The target was the flagellar protein FliS from Leptolinea, or possibly one domain of it. Its site was a mostly helical surface, with hydrophobic side chains lying among polar and acidic ones, and the binder was a nanobody of 124 residues. All structures and outcomes here were computed, and no binding was measured.

Target sequence: MYNQGQVYRKQEVQTATPLHLVIMAYDLAIRSCDQKDMVTALKAVSALRDALDYNYAEIAMNLLALYNWCLDCIRKQEYKQARQTLAELREAWVTIENQMNAPKAHPASTGVSMAVRTA

Starting nanobody: QVQLVESGGGLVQAGGSLRLSCAASRRIGSSYDVAWFRQAPGKEREFVAKIVLVNGKTTYGDSVKGRFTISRDNAEYLVYLQMDSLKPEDTAVYYCAANTFLYGSTDPEYFQYWGQGTQVTVSS

Modelled complex:
């Protein structure tokens, strides 16, 4: 059934910025943790890890450590811990996305380095 | 949703030491930086020290390098600021703050969670 949610998802993907695609991957990971769907949760977090751009080495290495920790949590079925970390990062990325779309640069957006490869 | 509470402030003579603690109402996740800031009367809030929880990396303000040490106790959800060789210029209200490491900043406007502060007074 193609309903409002499906249309919104297709339109969102077709017009999404690289950062918004990352946020969508976080949403999948978080939803999968909430559903205790290990396979999907591992795939989503692995995709986030595989998309890291090591030209932004310090942030990318910090994210790598957290993603590996989240993967370990998910494998142990400790979904709440992984979910909490993913949600915190998601909120931060959303804030950064909103600042990038503002008419004038917000101070937070001028120093933030994207550690996710565009593709 | 995270509440931070500082403790350990007080009066100390110059050359002395104090250890501040920052306790969180819930475990501070490894995605956070935890920092100490201070504010003397009539002055702007100044960065003191930061620890990146995911890897333990520390950063210090120039005025406190070599005298202050930030550390953590993962078992107790605590972050400490050990302050040695204290000077009257260190007199201030000290604040614990936290935000995600994605900002990677020492600017106080990038920190989302703040404690209410603890007074440190260094007498000559």
């Amino acid at each position: 059934m193609y309903n409002q949610g499906q249309v919104y998802r297709k339109q969102e993907v077709q017009t999404a910025t690289p950062l918004h695609l990352v946020i969508m991957a976080y949403d999948l990971a978080i939803r999968s943790c909430d559903q205790k769907d290990m396979v999907t949760a591992l795939k989503a977090v692995s995709a986030l890890r595989d998309a890291l751009d090591y030209n932004y080495a310090e942030i990318a290495m910090n994210l790598l450590a957290l993603y590996n920790w989240c993967l370990d949590c998910i494998r142990k079925q400790e979904y709440k811990q992984a979910r909490q970390t993913l949600a915190e990062l998601r909120e931060a990325w959303v804030t950064i996305e909103n600042q990038m779309n503002a008419p004038k640069a917000h101070p937070a957006s001028t120093g933030v380095s994207m550690a996710v490869r565009t593709a | 949703q995270v509440q931070l509470v500082e403790s350990g402030g007080g009066l100390v003579q110059a050359g002395g030491s104090l250890r501040l603690s920052c306790a969180a109402s819930r475990r501070i996740g490894s995605s956070y930086d935890v920092a100490w800031f201070r504010q003397a009367p009539g002055k702007e809030r100044e960065f003191v020290a930061k620890i990146v929880l995911v890897n333990g990396k520390t950063t210090y303000g120039d005025s406190v390098k070599g005298r202050f040490t930030i550390s953590r106790d993962n078992a107790e959800y605590l972050v400490y600021l050990q302050m040695d060789s204290l000077k009257p210029e260190d007199t201030a209200v000290y604040y614990c703050a936290a935000n995600t490491f994605l900002y990677g900043s020492t600017d106080p406007e990038y920190f989302q969670y703040w404690g209410q502060g603890t007074q440190v007074t260094v007498s000559s």

Residues are numbered sequentially along each chain, not by an antibody scheme. In the starting model, the nanobody's CDR1 lay by target E88 and L89, CDR2 by E58, N62 and L66, and CDR3 across L63, A92, W93 and I96. Every mutation was in the nanobody, and each mutant was built from and compared with the current lead, initially this starting design.

The first mutant, S31D/N55E, was predicted to be deleterious. S31 in CDR1 had hydrogen-bonded to target E88 and touched L89, while N55 in CDR2 had hydrogen-bonded to target N62. The mutant could not be placed reliably, perhaps because it brought negative charges to an already acidic surface.

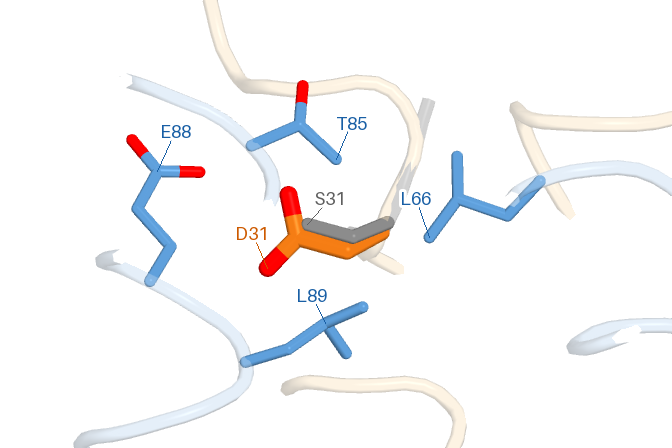
S31D is shown near target E88 and L89, with the old side chain gray, the new one orange and target residues blue. Here and below, any dashes link polar atoms that lie close in one sampled model; a bond that most other predictions lack is treated as absent in the text.

S31T/Y103N scored about level, leaving the current lead in place. Threonine kept a hydroxyl and serine's contacts with target E88 and L89. In CDR3, Y103 had rested on target I96 and A108, whereas asparagine only grazed I96 and Q99. Binder F101 also reached target L89, possibly offsetting that loss.

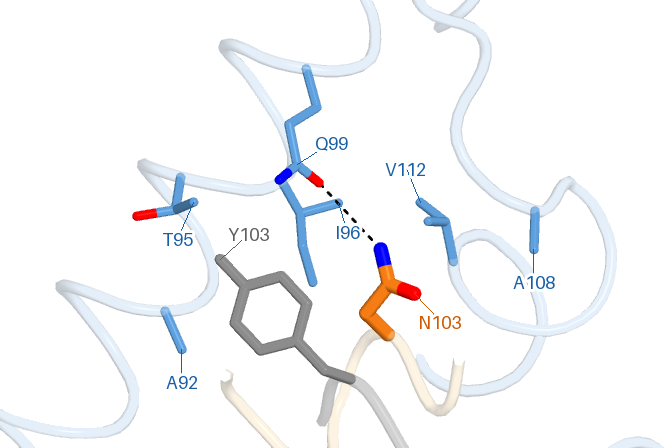
Y103N is shown with target I96, Q99 and A108.

S31W/F101Y was far inferior by the score and gave no dependable pose. Tryptophan replaced the small hydroxyl-bearing side chain beside target E88, and tyrosine added a hydroxyl to the CDR3 ring that had lain against target N62, L63 and L66. Crowding at either place was a plausible cause.

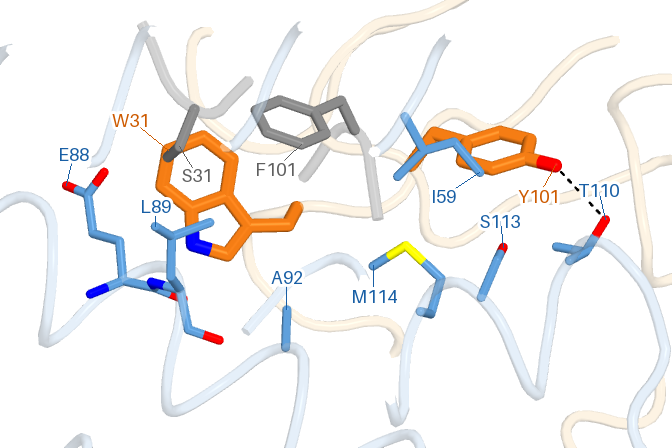
F101Y and S31W are shown with target I59, E88, L89 and A92.

Y32D/V54T was predicted to be deleterious, and its placement was uncertain. Y32 in CDR1 had only brushed target E88, but an aspartate there could have repelled it. Threonine made position 54 in CDR2 more polar, where valine had contacted target N62 and L66.

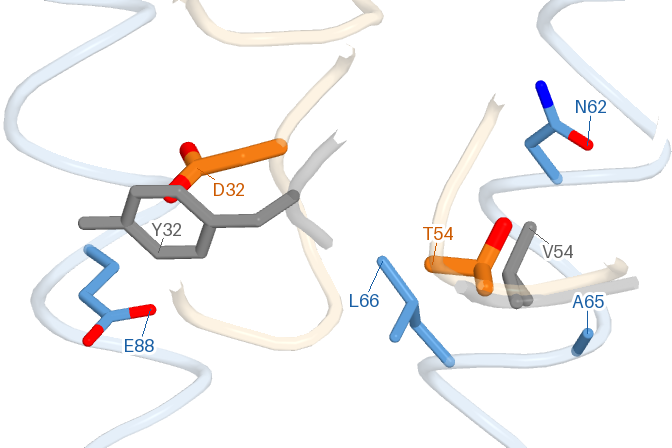
V54T and Y32D are shown with target N62, L66 and E88.

For R27E/L102P the score was inferior, with no trustworthy pose. R27 in CDR1 had scarcely met target Q84, but L102 in CDR3 had nestled among target L63, A92, W93 and I96. Proline probably filled that space poorly and constrained the loop, though the charge reversal could also have mattered.

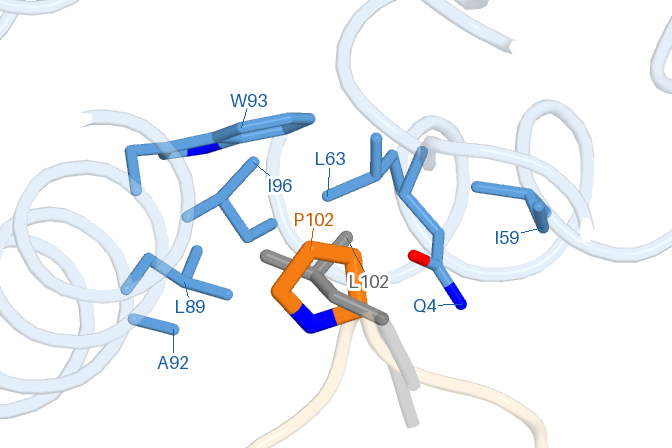
L102P is shown among target L63, A92, W93 and I96.

S30I/L102N was predicted to be deleterious, and the model did not settle on a pose. S30 in CDR1 had made only glancing contact with target L66. Asparagine is close to leucine in size, but its amide likely suited the hydrophobic surroundings of position 102 poorly.

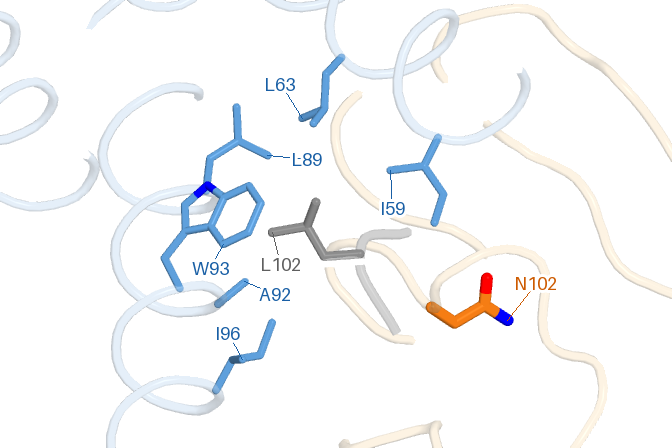
L102N is shown among target L63, L89, W93 and I96.

Y32D/F101I was inferior by the score, again without a reliable pose. Besides returning an acid to the vicinity of target E88, it replaced the ring on target N62, L63 and L66 with a shorter, β-branched side chain. Either change might have been responsible.

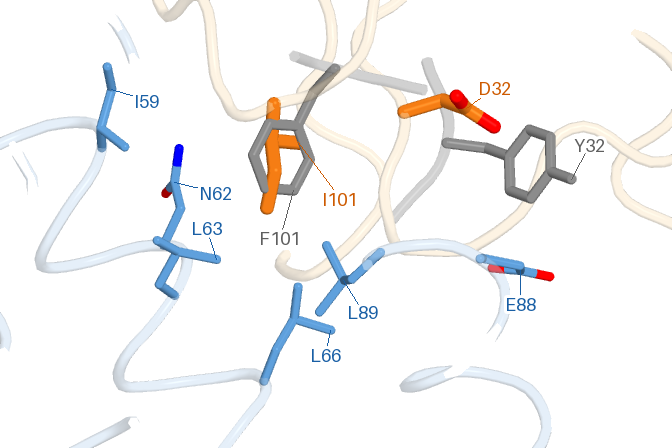
F101I and Y32D are shown with target N62, L63, L66 and E88.

S30P/F101M was predicted to be strongly beneficial and became the current lead. Proline lay against target L66 and W69, where serine had hardly touched L66. Methionine retained the contacts with target N62, L63 and L66, and its flexible chain may have fitted them better. Binder R26 also gained a salt bridge to target E88, and V54 reached target A65. The credit belonged to the pair.

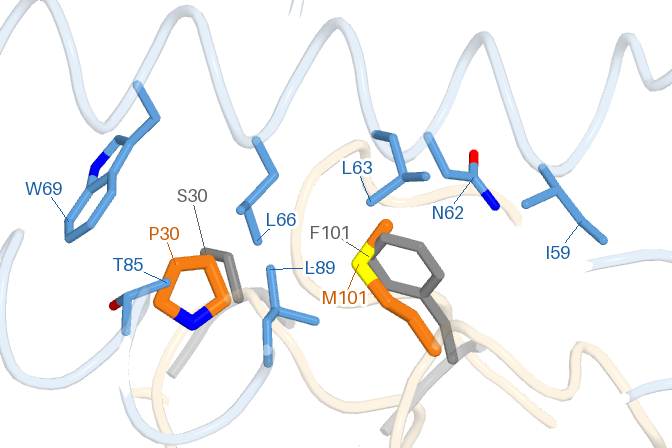
F101M and S30P are shown with target N62, L63, L66 and W69.

G29N/P30R was superior by the score and took over as the current lead. In CDR1, asparagine leaned on target E88, where glycine had lacked a steady contact, and arginine kept target W69 but released L66. As the pose shifted, the salt bridge to E88 passed from binder R26 to R27, and the hydrogen bond from S31 to Y32. This arrangement may have served the carboxylate better.

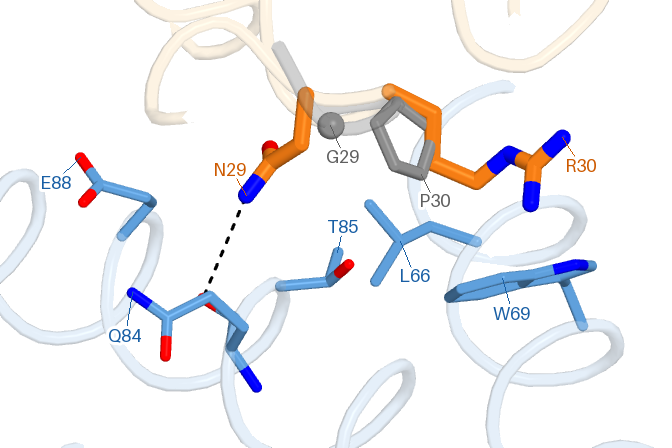
P30R and G29N are shown with target L66, W69 and E88.

The prediction for R30E/Y110A was deleterious. Glutamate still lay on target W69, although a negative side chain generally suits an aromatic face less well than arginine does. Alanine lost the faint contact that Y110, in CDR3, had made with target Y2. The pose moved, separating binder V54 from target N62 and breaking a hydrogen bond between binder Y103 and target Q99.

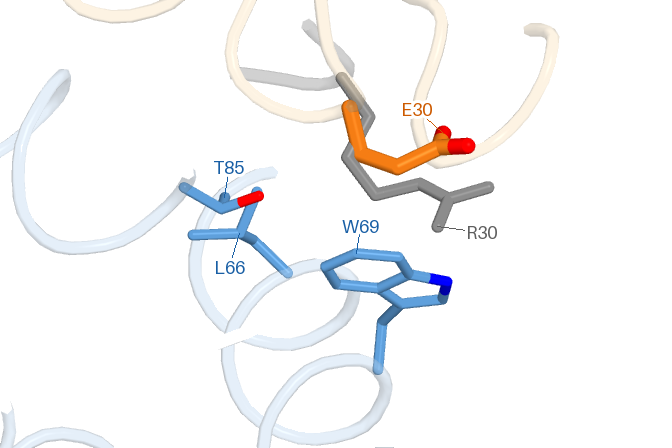
R30E is shown with target L66, W69 and T85.

V54A/K57R was predicted to be neutral and was not kept. Valine had touched target N62, A65 and L66, while alanine kept only L66. Arginine lost the salt bridge from K57, in CDR2, to target E58 and merely skimmed M61 and N62. In the shifted pose, binder V52 reached N62, but Y103 lost its bond to target Q99. The contacts did not explain why the score held.

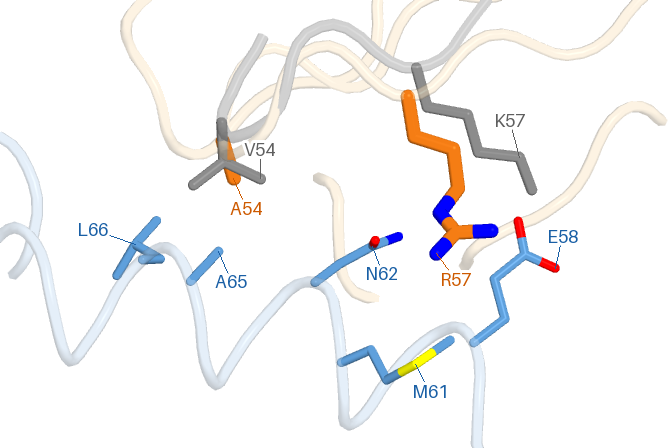
V54A and K57R are shown with target E58, M61, N62 and L66.

N29S/S31T was far inferior by the score. Both new side chains hydrogen-bonded to target E88, and threonine added target L66 and T85 to its L89 contact, while binder R30 reached L66. However, binder R27 and Y32 lost their bonds to E88. S31T had been tolerated in an earlier mutant, so the cost probably reflected disruption of this particular network.

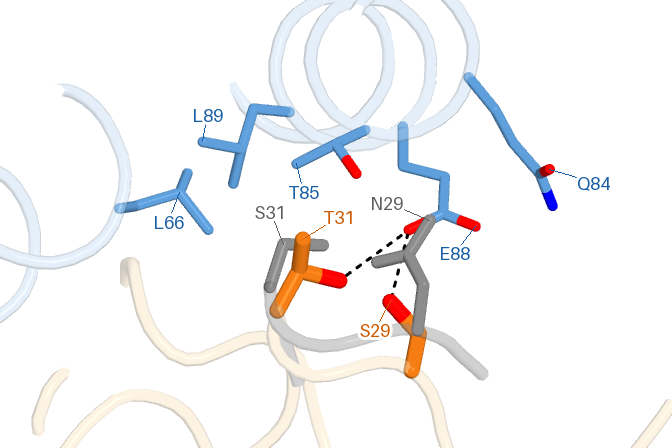
S31T and N29S are shown with target L66, T85, E88 and L89.

V54I/M101T was predicted to be deleterious. The pose shifted, isoleucine traded target N62 for W69, and binder S31 reached target L66. Threonine hydrogen-bonded to N62 but gave up methionine's packing on target L63, L66 and L89, which a polar bond seemed unable to replace.

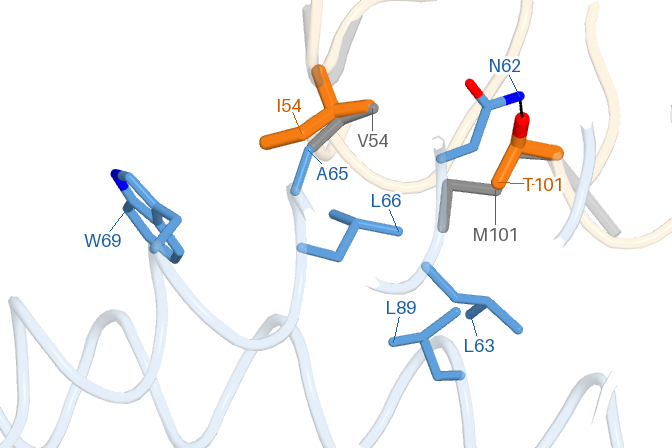
V54I and M101T are shown with target N62, L63, L66, W69 and L89.

N29G/L102W came out far inferior by the score, with no credible pose. Glycine removed the side chain that had touched target E88, but earlier leads had docked with glycine there. Suspicion therefore fell on tryptophan, probably too bulky for leucine's place among target L63, L89, A92, W93 and I96.

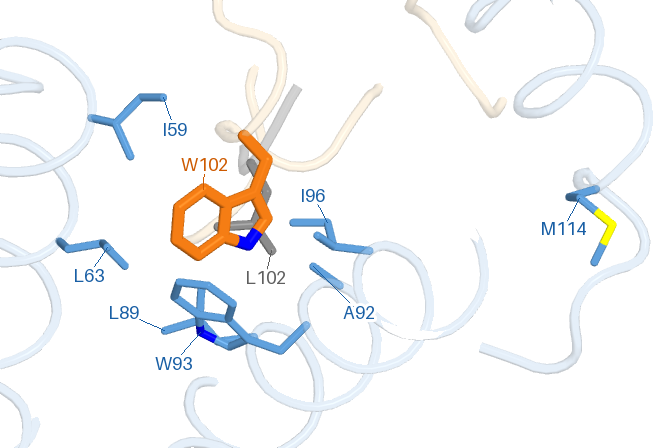
L102W is shown among target L63, L89, A92, W93 and I96.

M101V/Y110L was predicted to be strongly deleterious. Valine touched only target N62, apparently too short to reach L63, L66 and L89, although binder S31 picked up L66. Leucine at 110 made no lasting contact, where tyrosine had brushed target Y2.

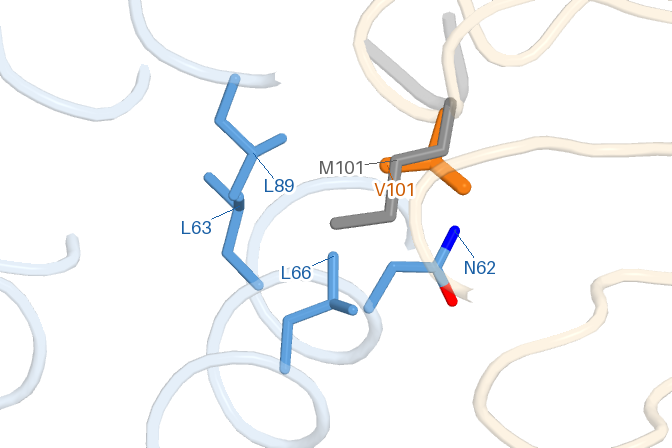
M101V is shown with target N62, L63, L66 and L89.

By the score, N55I/Y103L was far inferior, and its pose shifted. Isoleucine lost the hydrogen bond to target N62 and only grazed N62 and A65. Leucine stayed on target I96 but could not bond to Q99. Other mutants had lost the Q99 bond with no net penalty, suggesting that the N62 bond mattered more, though neither mutation was tested alone.

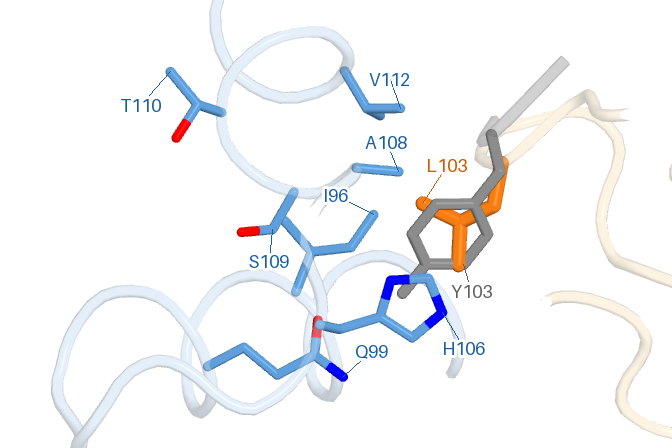
Y103L is shown with target I96, Q99 and V112.

V54A/G104T was predicted to be beneficial and became the current lead. Alanine again kept only target L66 and apparently let binder V52 reach target N62. In CDR3, threonine packed against target E58 and I59, where glycine had made no stable contact. That added packing was a plausible source of the gain, although it was not isolated.

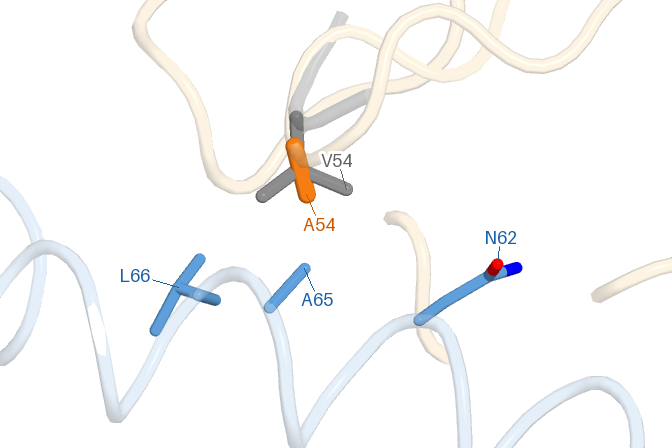
V54A is shown with target N62, A65 and L66.

This mutant was the best overall. It carried G29N/S30R/V54A/F101M/G104T, was far superior to the start by the score, and had a confidently predicted interface.

Final nanobody: QVQLVESGGGLVQAGGSLRLSCAASRRINRSYDVAWFRQAPGKEREFVAKIVLANGKTTYGDSVKGRFTISRDNAEYLVYLQMDSLKPEDTAVYYCAANTMLYTSTDPEYFQYWGQGTQVTVSS

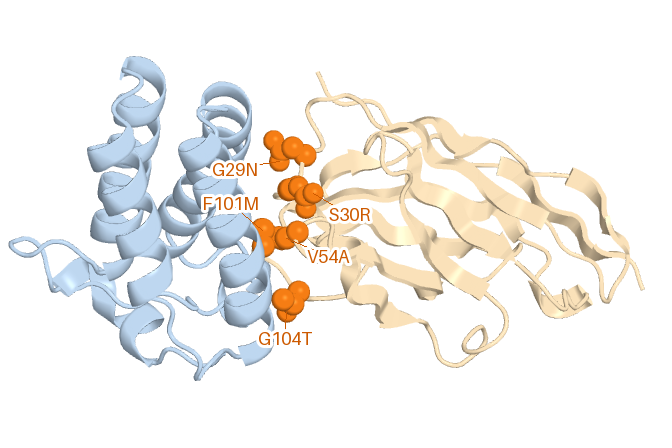
The final complex is shown with the target pale blue, the binder pale orange and side chains that differ from the start as orange spheres.

Overall, the predictions favored a hydrophobic core supplied by CDR3: a long, flexible methionine at 101 across target L63, L66 and L89, and leucine at 102 among L63, L89, A92, W93 and I96. Beside it, binder T104 covered target E58 and I59, and Y103 lay on I96 and bonded to Q99. Around the core, the favored design met target E88 with binder R27 and Y32, W69 with R30, N62 with N55, and E58 with K57, while a small alanine at 54 sufficed against L66.

The predictions disfavored added acids in CDR1, β-branched residues or tyrosine at 101, and proline, asparagine or tryptophan at 102. They also disfavored mutants that displaced R27 and Y32 from target E88 or removed the amide at binder position 55. Because mutations always came in pairs, each of these preferences remained an inference.